Researcher: The target is a DUF1616 domain-containing protein from Candidatus Nomurabacteria: MMVNIMLKVNFFHICENAILESGTNNVSLINIFENINANNFPAIHPVLRIVVGLENKNPGIYDVELVFLDEKAEILKIPAKVTIGTNGKGNWVHKIISYPIPRELTHQIKLNYEGKTIYTGYLTINNK

The starting design is an 88-residue minibinder: MTKEEILKKFKIKQIINEDGDIAYLLEDQDPDDAVKSSEGEIIVQLKNGEDEKKQLLIYNDEEKKKFTVFHITIKDGTTSTKMEEIDL

Co-folded model of the target and the binder:
């Protein structure tokens, strides 16, 4: 069995905003960030977006899952369906309003497909 | 408020799943819908609406002697949370 039939992650970003262009599915990323500052915990971040570029030879709908966790606990688990087009690419944007920050610990953001983590992103939490 | 009182307040049941892990569900839910949780947290999948999924995340903040409750709604590419705190 060939192992290269997995979804490939071309990019993964956390940003303030993202715009999908109508007709092309091109994406604009606005204010990419990797850190959140908070001075009291638990805290929230008002809004952010997770933006993922995915690739597979086979067009179709792929069931994926975002899992957010710090070293003490799972924070969020978000299932989603992502469409890969005939060009083998699919861009996906997920908006999170009032992103939860229980404590001053780095968040891991895992993208899972078919029970496997295919990408791990990081969001640093600073006490300032 | 104790863990037992929080479970009662939110009508949450604790079980041991097939893998031997602690898991939580609403009292009227199918045990197969129970959510595995880590120490110090309770995650419950609430009854879904027509076009949305709802979740409750309850975290025991031992340092502040509080439970933090996040009410989570997932709909149409958006996840929204609402936070409240409950004193012990």
């Amino acid at each position: 069995m060939m192992v290269n039939i997995m979804l490939k992650v071309n990019f993964f970003h956390i940003c303030e905003n993202a715009i999908l262009e109508s007709g092309t599915n091109n994406v604009s990323l606005i204010n990419i960030f990797e850190n959140i500052n908070a001075n009291n915990f638990p805290a929230i971040h008002p809004v952010l977006r997770i933006v993922v570029g995915l690739e597979n030879k086979n067009p179709g709908i792929y069931d994926v899952e975002l899992v957010f966790l710090d070293e003490k606990a799972e924070i969020l688990k978000i299932p989603a369906k992502v469409t890969i087009g005939t060009n083998g690419k699919g861009n996906w944007v997920h908006k999170i309003i009032s992103y939860p920050i229980p404590r001053e610990l780095t968040h891991q953001i895992k993208l899972n497909y078919e029970g496997k983590t295919i990408y791990t992103g990081y969001l640093t939490i600073n006490n300032k | 408020m104790t863990k037992e009182e929080i479970l009662k307040k939110f009508k949450i049941k604790q079980i041991i799943n097939e893998d031997g892990d602690i898991a939580y569900l609403l009292e009227d839910q199918d045990p197969d819908d129970a959510v595995k949780s880590s120490e110090g947290e309770i995650i419950v999948q609430l009854k879904n609406g027509e076009d949305e999924k709802k979740q409750l995340l309850i975290y025991n903040d031992e340092e502040k002697k509080k439970f933090t409750v996040f009410h989570i709604t997932i709909k149409d590419g958006t996840t929204s949370t609402k936070m409240e705190e409950i004193d012990l």

Where do they meet?

Modeller: Mainly along the target's strands at Ala73 to Pro79 and Val93 to Ile97, and around its Pro42, Pro100, Pro102 and Arg103. The binder's sixth strand pairs with the backbone of target Lys95 and Ile97. Every structure and effect described here is computed, not measured.

Researcher: Let us compare each binder mutant with the incumbent, the best design so far. With glutamate in place of Tyr59, would the complex be more or less stable?

Modeller: Less stable, by prediction. The tyrosine, on the fourth strand, rests against target Pro102 and Arg103. The mutant has no reliable pose, but losing the ring plausibly removes useful packing.

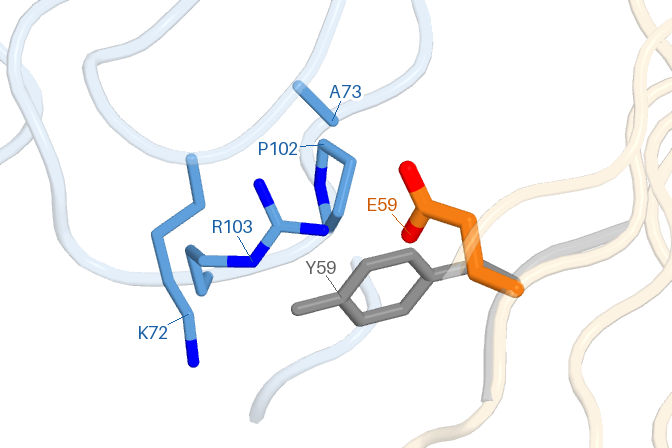
Glutamate (orange) in place of Tyr59 (gray), overlaid on the earlier pose, with target Pro102 and Arg103 among the residues in blue. Only one of the repeated predictions is pictured each time, with dashes for its possible hydrogen bonds; the discussion ignores those that don't recur across predictions.

Researcher: Should the mutant with aspartate in place of Met83 bind worse than the incumbent?

Modeller: Yes, it is predicted to be far worse. This sixth-strand methionine lies against target Pro42. A short, charged group probably suits that nonpolar ring poorly, though the mutant's placement is uncertain.

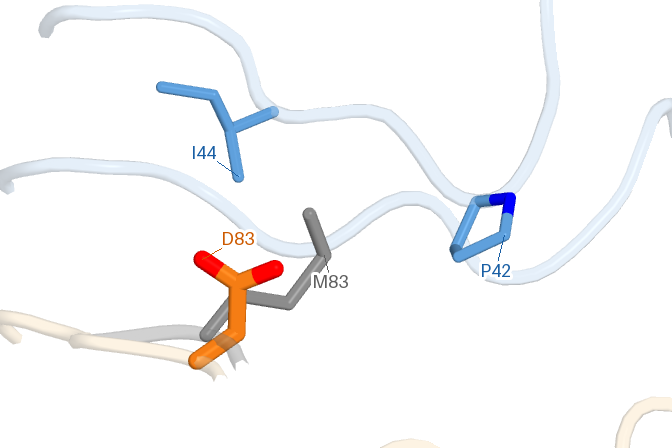
Aspartate in place of Met83, overlaid on the earlier pose, with target Pro42 and Ile44.

Researcher: Does glutamine in place of Glu85 leave affinity intact?

Modeller: Predicted affinity actually increases, and the change is kept. On the sixth strand, glutamate sits against target Pro42, whereas glutamine only grazes it. The benefit may arise elsewhere: binder Glu41 trades a hydrogen bond to target Glu74 for a salt bridge with target Arg103, while binder Ser38 and Gln55 gain hydrogen bonds to the target backbone.

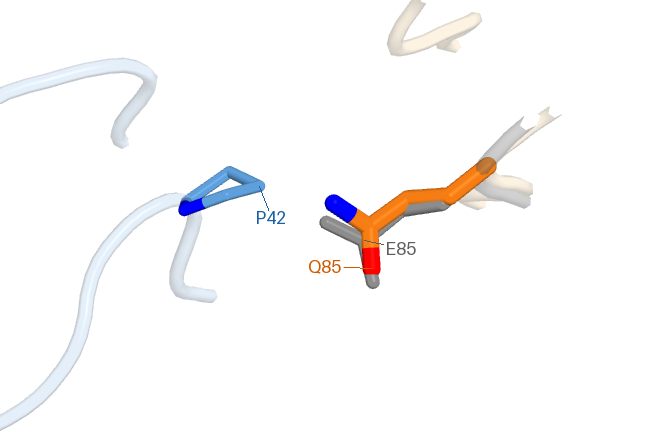
Glutamine in place of Glu85, with target Pro42.

Researcher: Would one anticipate weaker binding with leucine in place of Ile43?

Modeller: No, better binding is expected, and this becomes the incumbent. The third-strand residue keeps its contact with target Glu74 and adds target Lys77. Branching farther from the backbone may improve the fit.

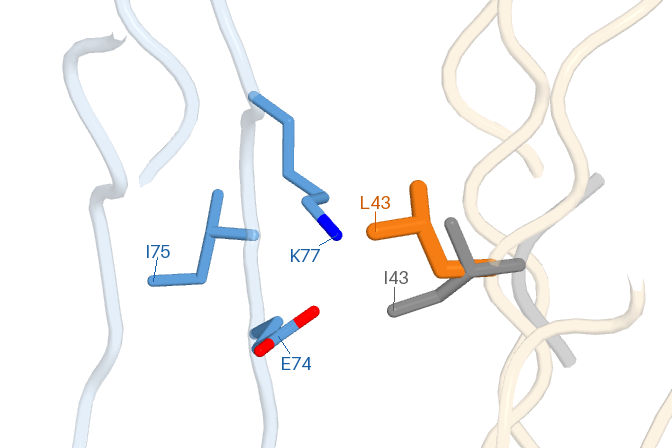
Leucine in place of Ile43, with target Glu74, Ile75 and Lys77.

Researcher: Would glutamate in place of Gln55 make the complex more or less stable?

Modeller: Much less stable, as modelled. From the fourth strand, glutamine hydrogen-bonds to the backbone of target Lys77. No dependable pose emerges for glutamate, but a negative charge beside backbone carbonyls could be costly.

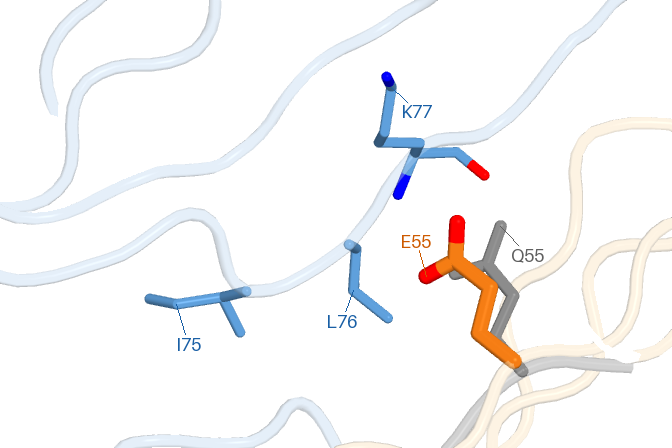
Glutamate in place of Gln55, overlaid on the earlier pose, with target Ile75, Leu76 and Lys77.

Researcher: Should lysine in place of Thr79 make binding worse?

Modeller: Yes, far worse in the prediction. Binder Thr79 pairs with target Lys95 and Ile97, hydrogen-bonds to His94 and nestles against Ile78 and Ile96. The mutant cannot be placed confidently; a long, charged side chain probably fits badly here.

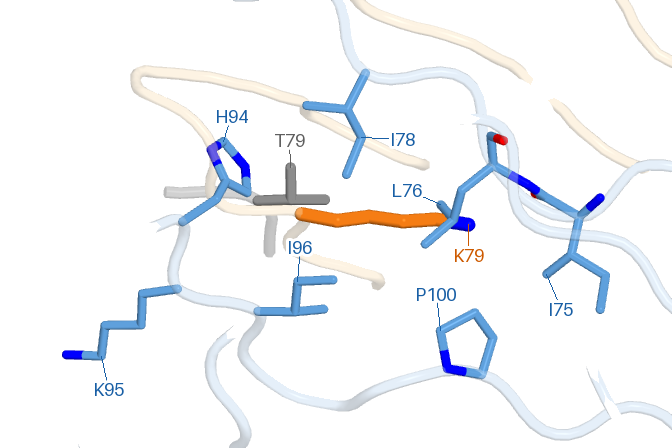
Lysine in place of Thr79, overlaid on the earlier pose, with target Ile78, His94, Lys95 and Ile96.

Researcher: Does affinity survive aspartate in place of Tyr59?

Modeller: No, predicted affinity drops sharply. The incumbent's tyrosine covers target Pro102 and hydrogen-bonds to its backbone. The mutant's pose is unsettled, but both acidic replacements fare poorly, suggesting a need for a large, uncharged group.

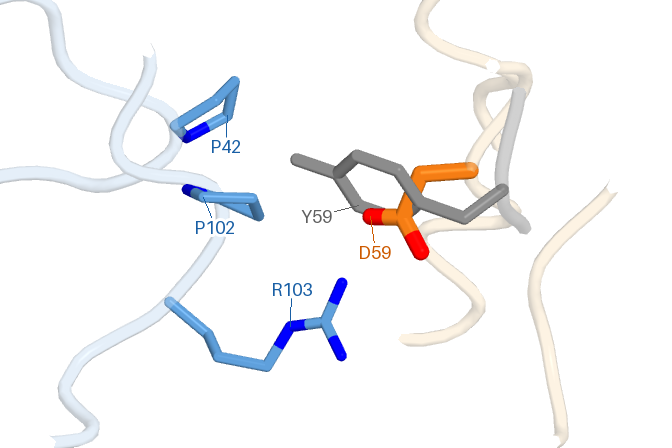
Aspartate in place of Tyr59, overlaid on the earlier pose, with target Pro42, Pro102 and Arg103.

Researcher: Would one expect weaker binding with glutamate back in place of Gln85?

Modeller: Yes, weaker binding is expected, so glutamine stays. Either residue only brushes target Pro42, which explains little. Binder Glu41 loses its salt bridge with target Arg103, again suggesting an indirect effect.

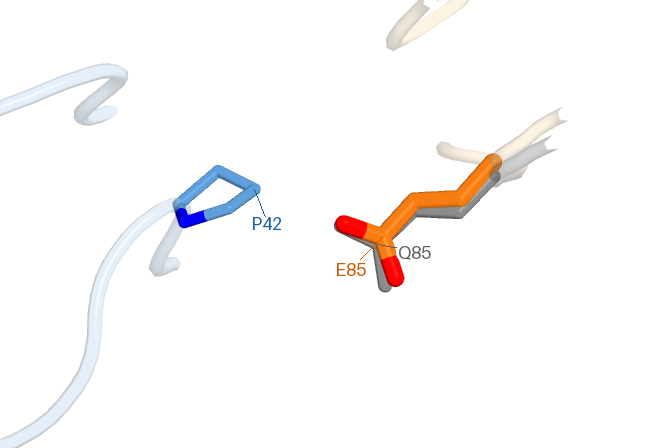
Glutamate in place of Gln85, with target Pro42.

Researcher: With lysine in place of Asp61, is the complex more or less stable?

Modeller: It is computed to be far less stable. This fourth-strand aspartate hardly reaches target Phe41 and Pro42, and the mutant has no trustworthy pose. The contacts do not explain so large a loss.

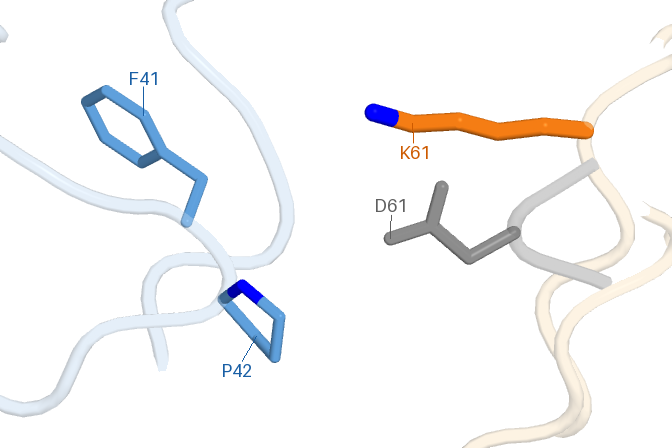
Lysine in place of Asp61, overlaid on the earlier pose, with target Phe41 and Pro42.

Researcher: Should the mutant with methionine in place of Gln55 bind worse?

Modeller: No, about the same by prediction, and the incumbent stands. The hydrogen bond to target Lys77 gives way to a faint contact, while binder Ser38 settles against target Ala73. That bond seems dispensable, so glutamate's problem is more likely its charge.

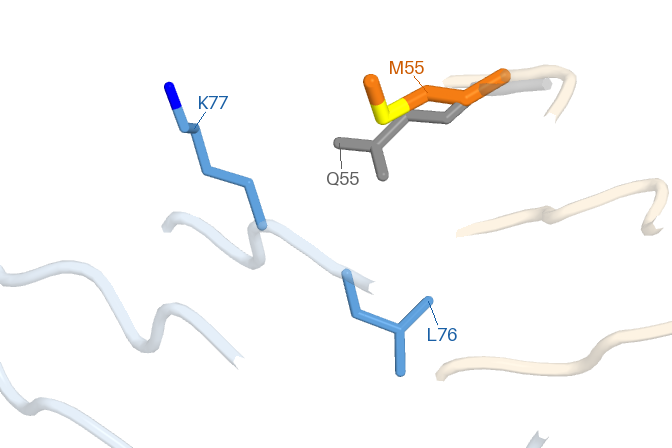
Methionine in place of Gln55, with target Leu76 and Lys77.

Researcher: Does leucine in place of Thr79 preserve affinity?

Modeller: No, modelled affinity falls steeply, with no clear pose. Leucine lacks a hydroxyl for target His94 and is bulkier beside target Ile78 and Ile96. Since lysine also fares badly, threonine's size, hydrogen bonding or preference for strands may matter.

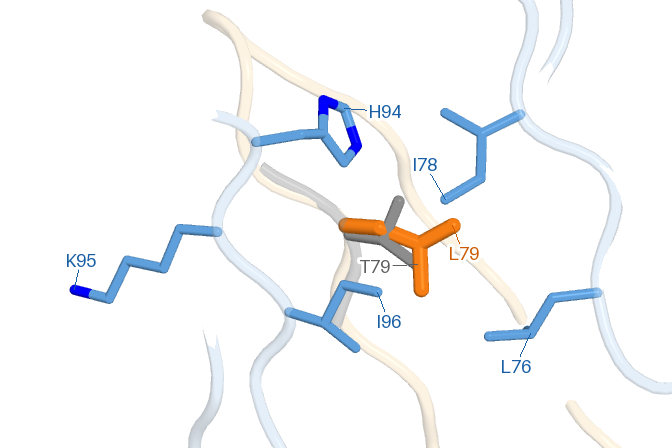
Leucine in place of Thr79, with target Ile78, His94 and Ile96.

Researcher: Would one anticipate poorer binding with leucine in place of Glu41?

Modeller: No, stronger binding is predicted, and the change carries forward. This third-strand glutamate touches target Ala73 and forms the salt bridge with Arg103; leucine contacts both, plus target Ile75 and Pro102. Binder Leu43, Leu57 and Tyr59 also gain contacts. Broader packing apparently outweighs losing the salt bridge and some hydrogen bonding elsewhere.

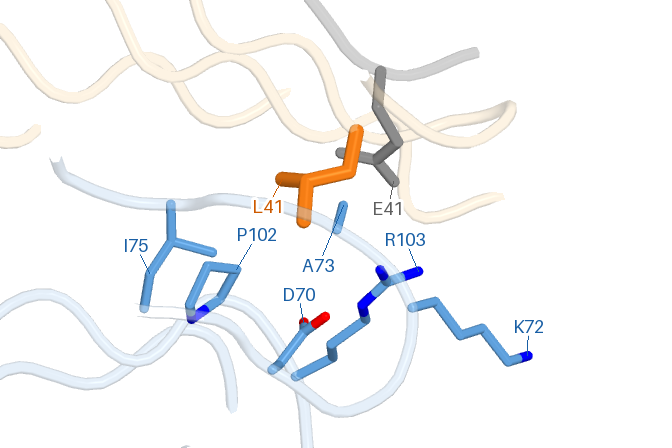
Leucine in place of Glu41, with target Ala73, Ile75, Pro102 and Arg103.

Researcher: Would tyrosine in place of Phe70 make the complex more or less stable?

Modeller: About equally stable, as computed, so phenylalanine remains on the fifth strand. Both rings meet target Pro100. Tyrosine exchanges target Pro102 for Ile44 and a hydrogen bond to the Ala43 backbone, while binder Met83 loses its packing against target Pro42. Gains and losses may cancel.

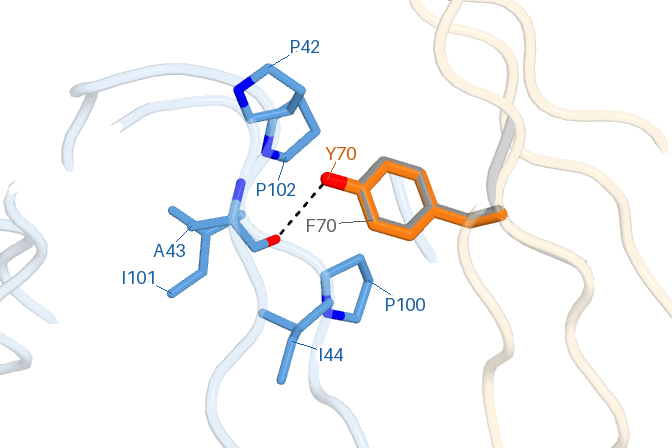
Tyrosine in place of Phe70, with target Ala43, Ile44, Pro100 and Pro102.

Researcher: Should glycine in place of Lys36 worsen binding?

Modeller: No, predicted binding is about the same, and lysine stays. This loop residue merely skims target Glu74, and glycine makes no lasting contact, so there is probably little to lose.

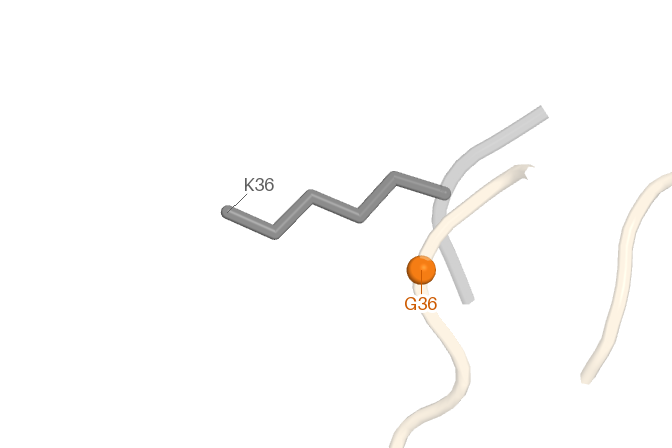
Glycine in place of Lys36, with no target residue near enough to draw.

Researcher: Does aspartate in place of Glu39 leave affinity intact?

Modeller: Computed affinity in fact rises, giving a new incumbent. Glutamate has no consistent target contact, whereas aspartate's backbone hydrogen-bonds to target Arg103. The shorter side chain may let this binder loop sit more favorably.

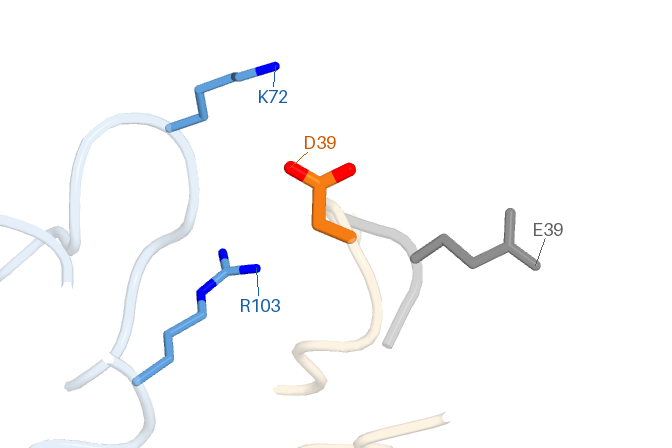
Aspartate in place of Glu39, with target Lys72 and Arg103.

Researcher: Would one expect weaker binding with threonine in place of Gly77?

Modeller: No, comparable binding is expected, and glycine is retained. Both loop residues hydrogen-bond to target His94 and Lys95 through their own backbone, which may explain the tolerance.

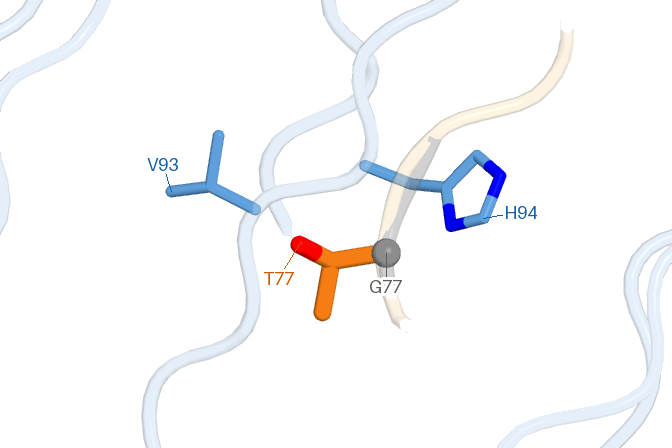
Threonine in place of Gly77, with target Val93 and His94.

Researcher: With phenylalanine in place of Leu57, would the complex be more or less stable?

Modeller: Less stable, by prediction. This fourth-strand leucine spans target Ile75 and Pro100; phenylalanine keeps Ile75 but trades Pro100 for Pro102. Binder Leu41 loses that same Pro102 contact, and binder Asp39 its bond to target Arg103, so the ring may crowd its neighbors.

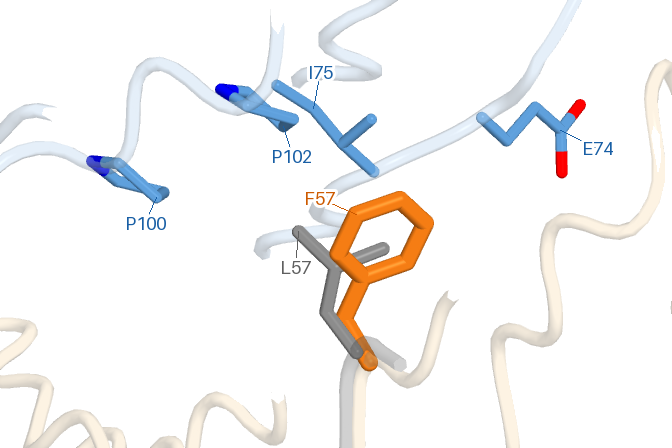
Phenylalanine in place of Leu57, with target Ile75, Pro100 and Pro102.

Researcher: Which design ranks highest overall?

Modeller: The one carrying Asp39, Leu41, Leu43 and Gln85. Its interface is modelled with confidence, and it is predicted to bind far better than the start: MTKEEILKKFKIKQIINEDGDIAYLLEDQDPDDAVKSSDGLILVQLKNGEDEKKQLLIYNDEEKKKFTVFHITIKDGTTSTKMEQIDL

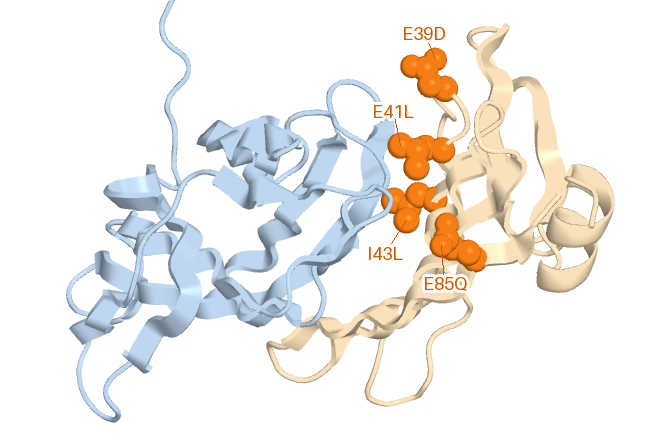
The final complex, with the target pale blue, the binder pale orange and side chains that differ from the start as orange spheres.

Researcher: What does this target want from a binder?

Modeller: The predictions favor a strand paired with target Lys95 and Ile97, with a compact threonine at binder position 79. They also favor nonpolar packing: binder Leu41, Leu43 and Leu57 along target Ala73 to Lys77, the rings of binder Tyr59 and Phe70 around target Pro100 and Pro102, and binder Met83 on target Pro42. Binder Asp39, Asp61 and Gln85 are preferred to the alternatives tried, for less clear reasons.

On the binder, the predictions argue against acidic residues at 55, 59, 83 and 85, lysine at 61, lysine or leucine at 79, and phenylalanine at 57. They tolerate glycine at 36, methionine at 55, tyrosine at 70 and threonine at 77.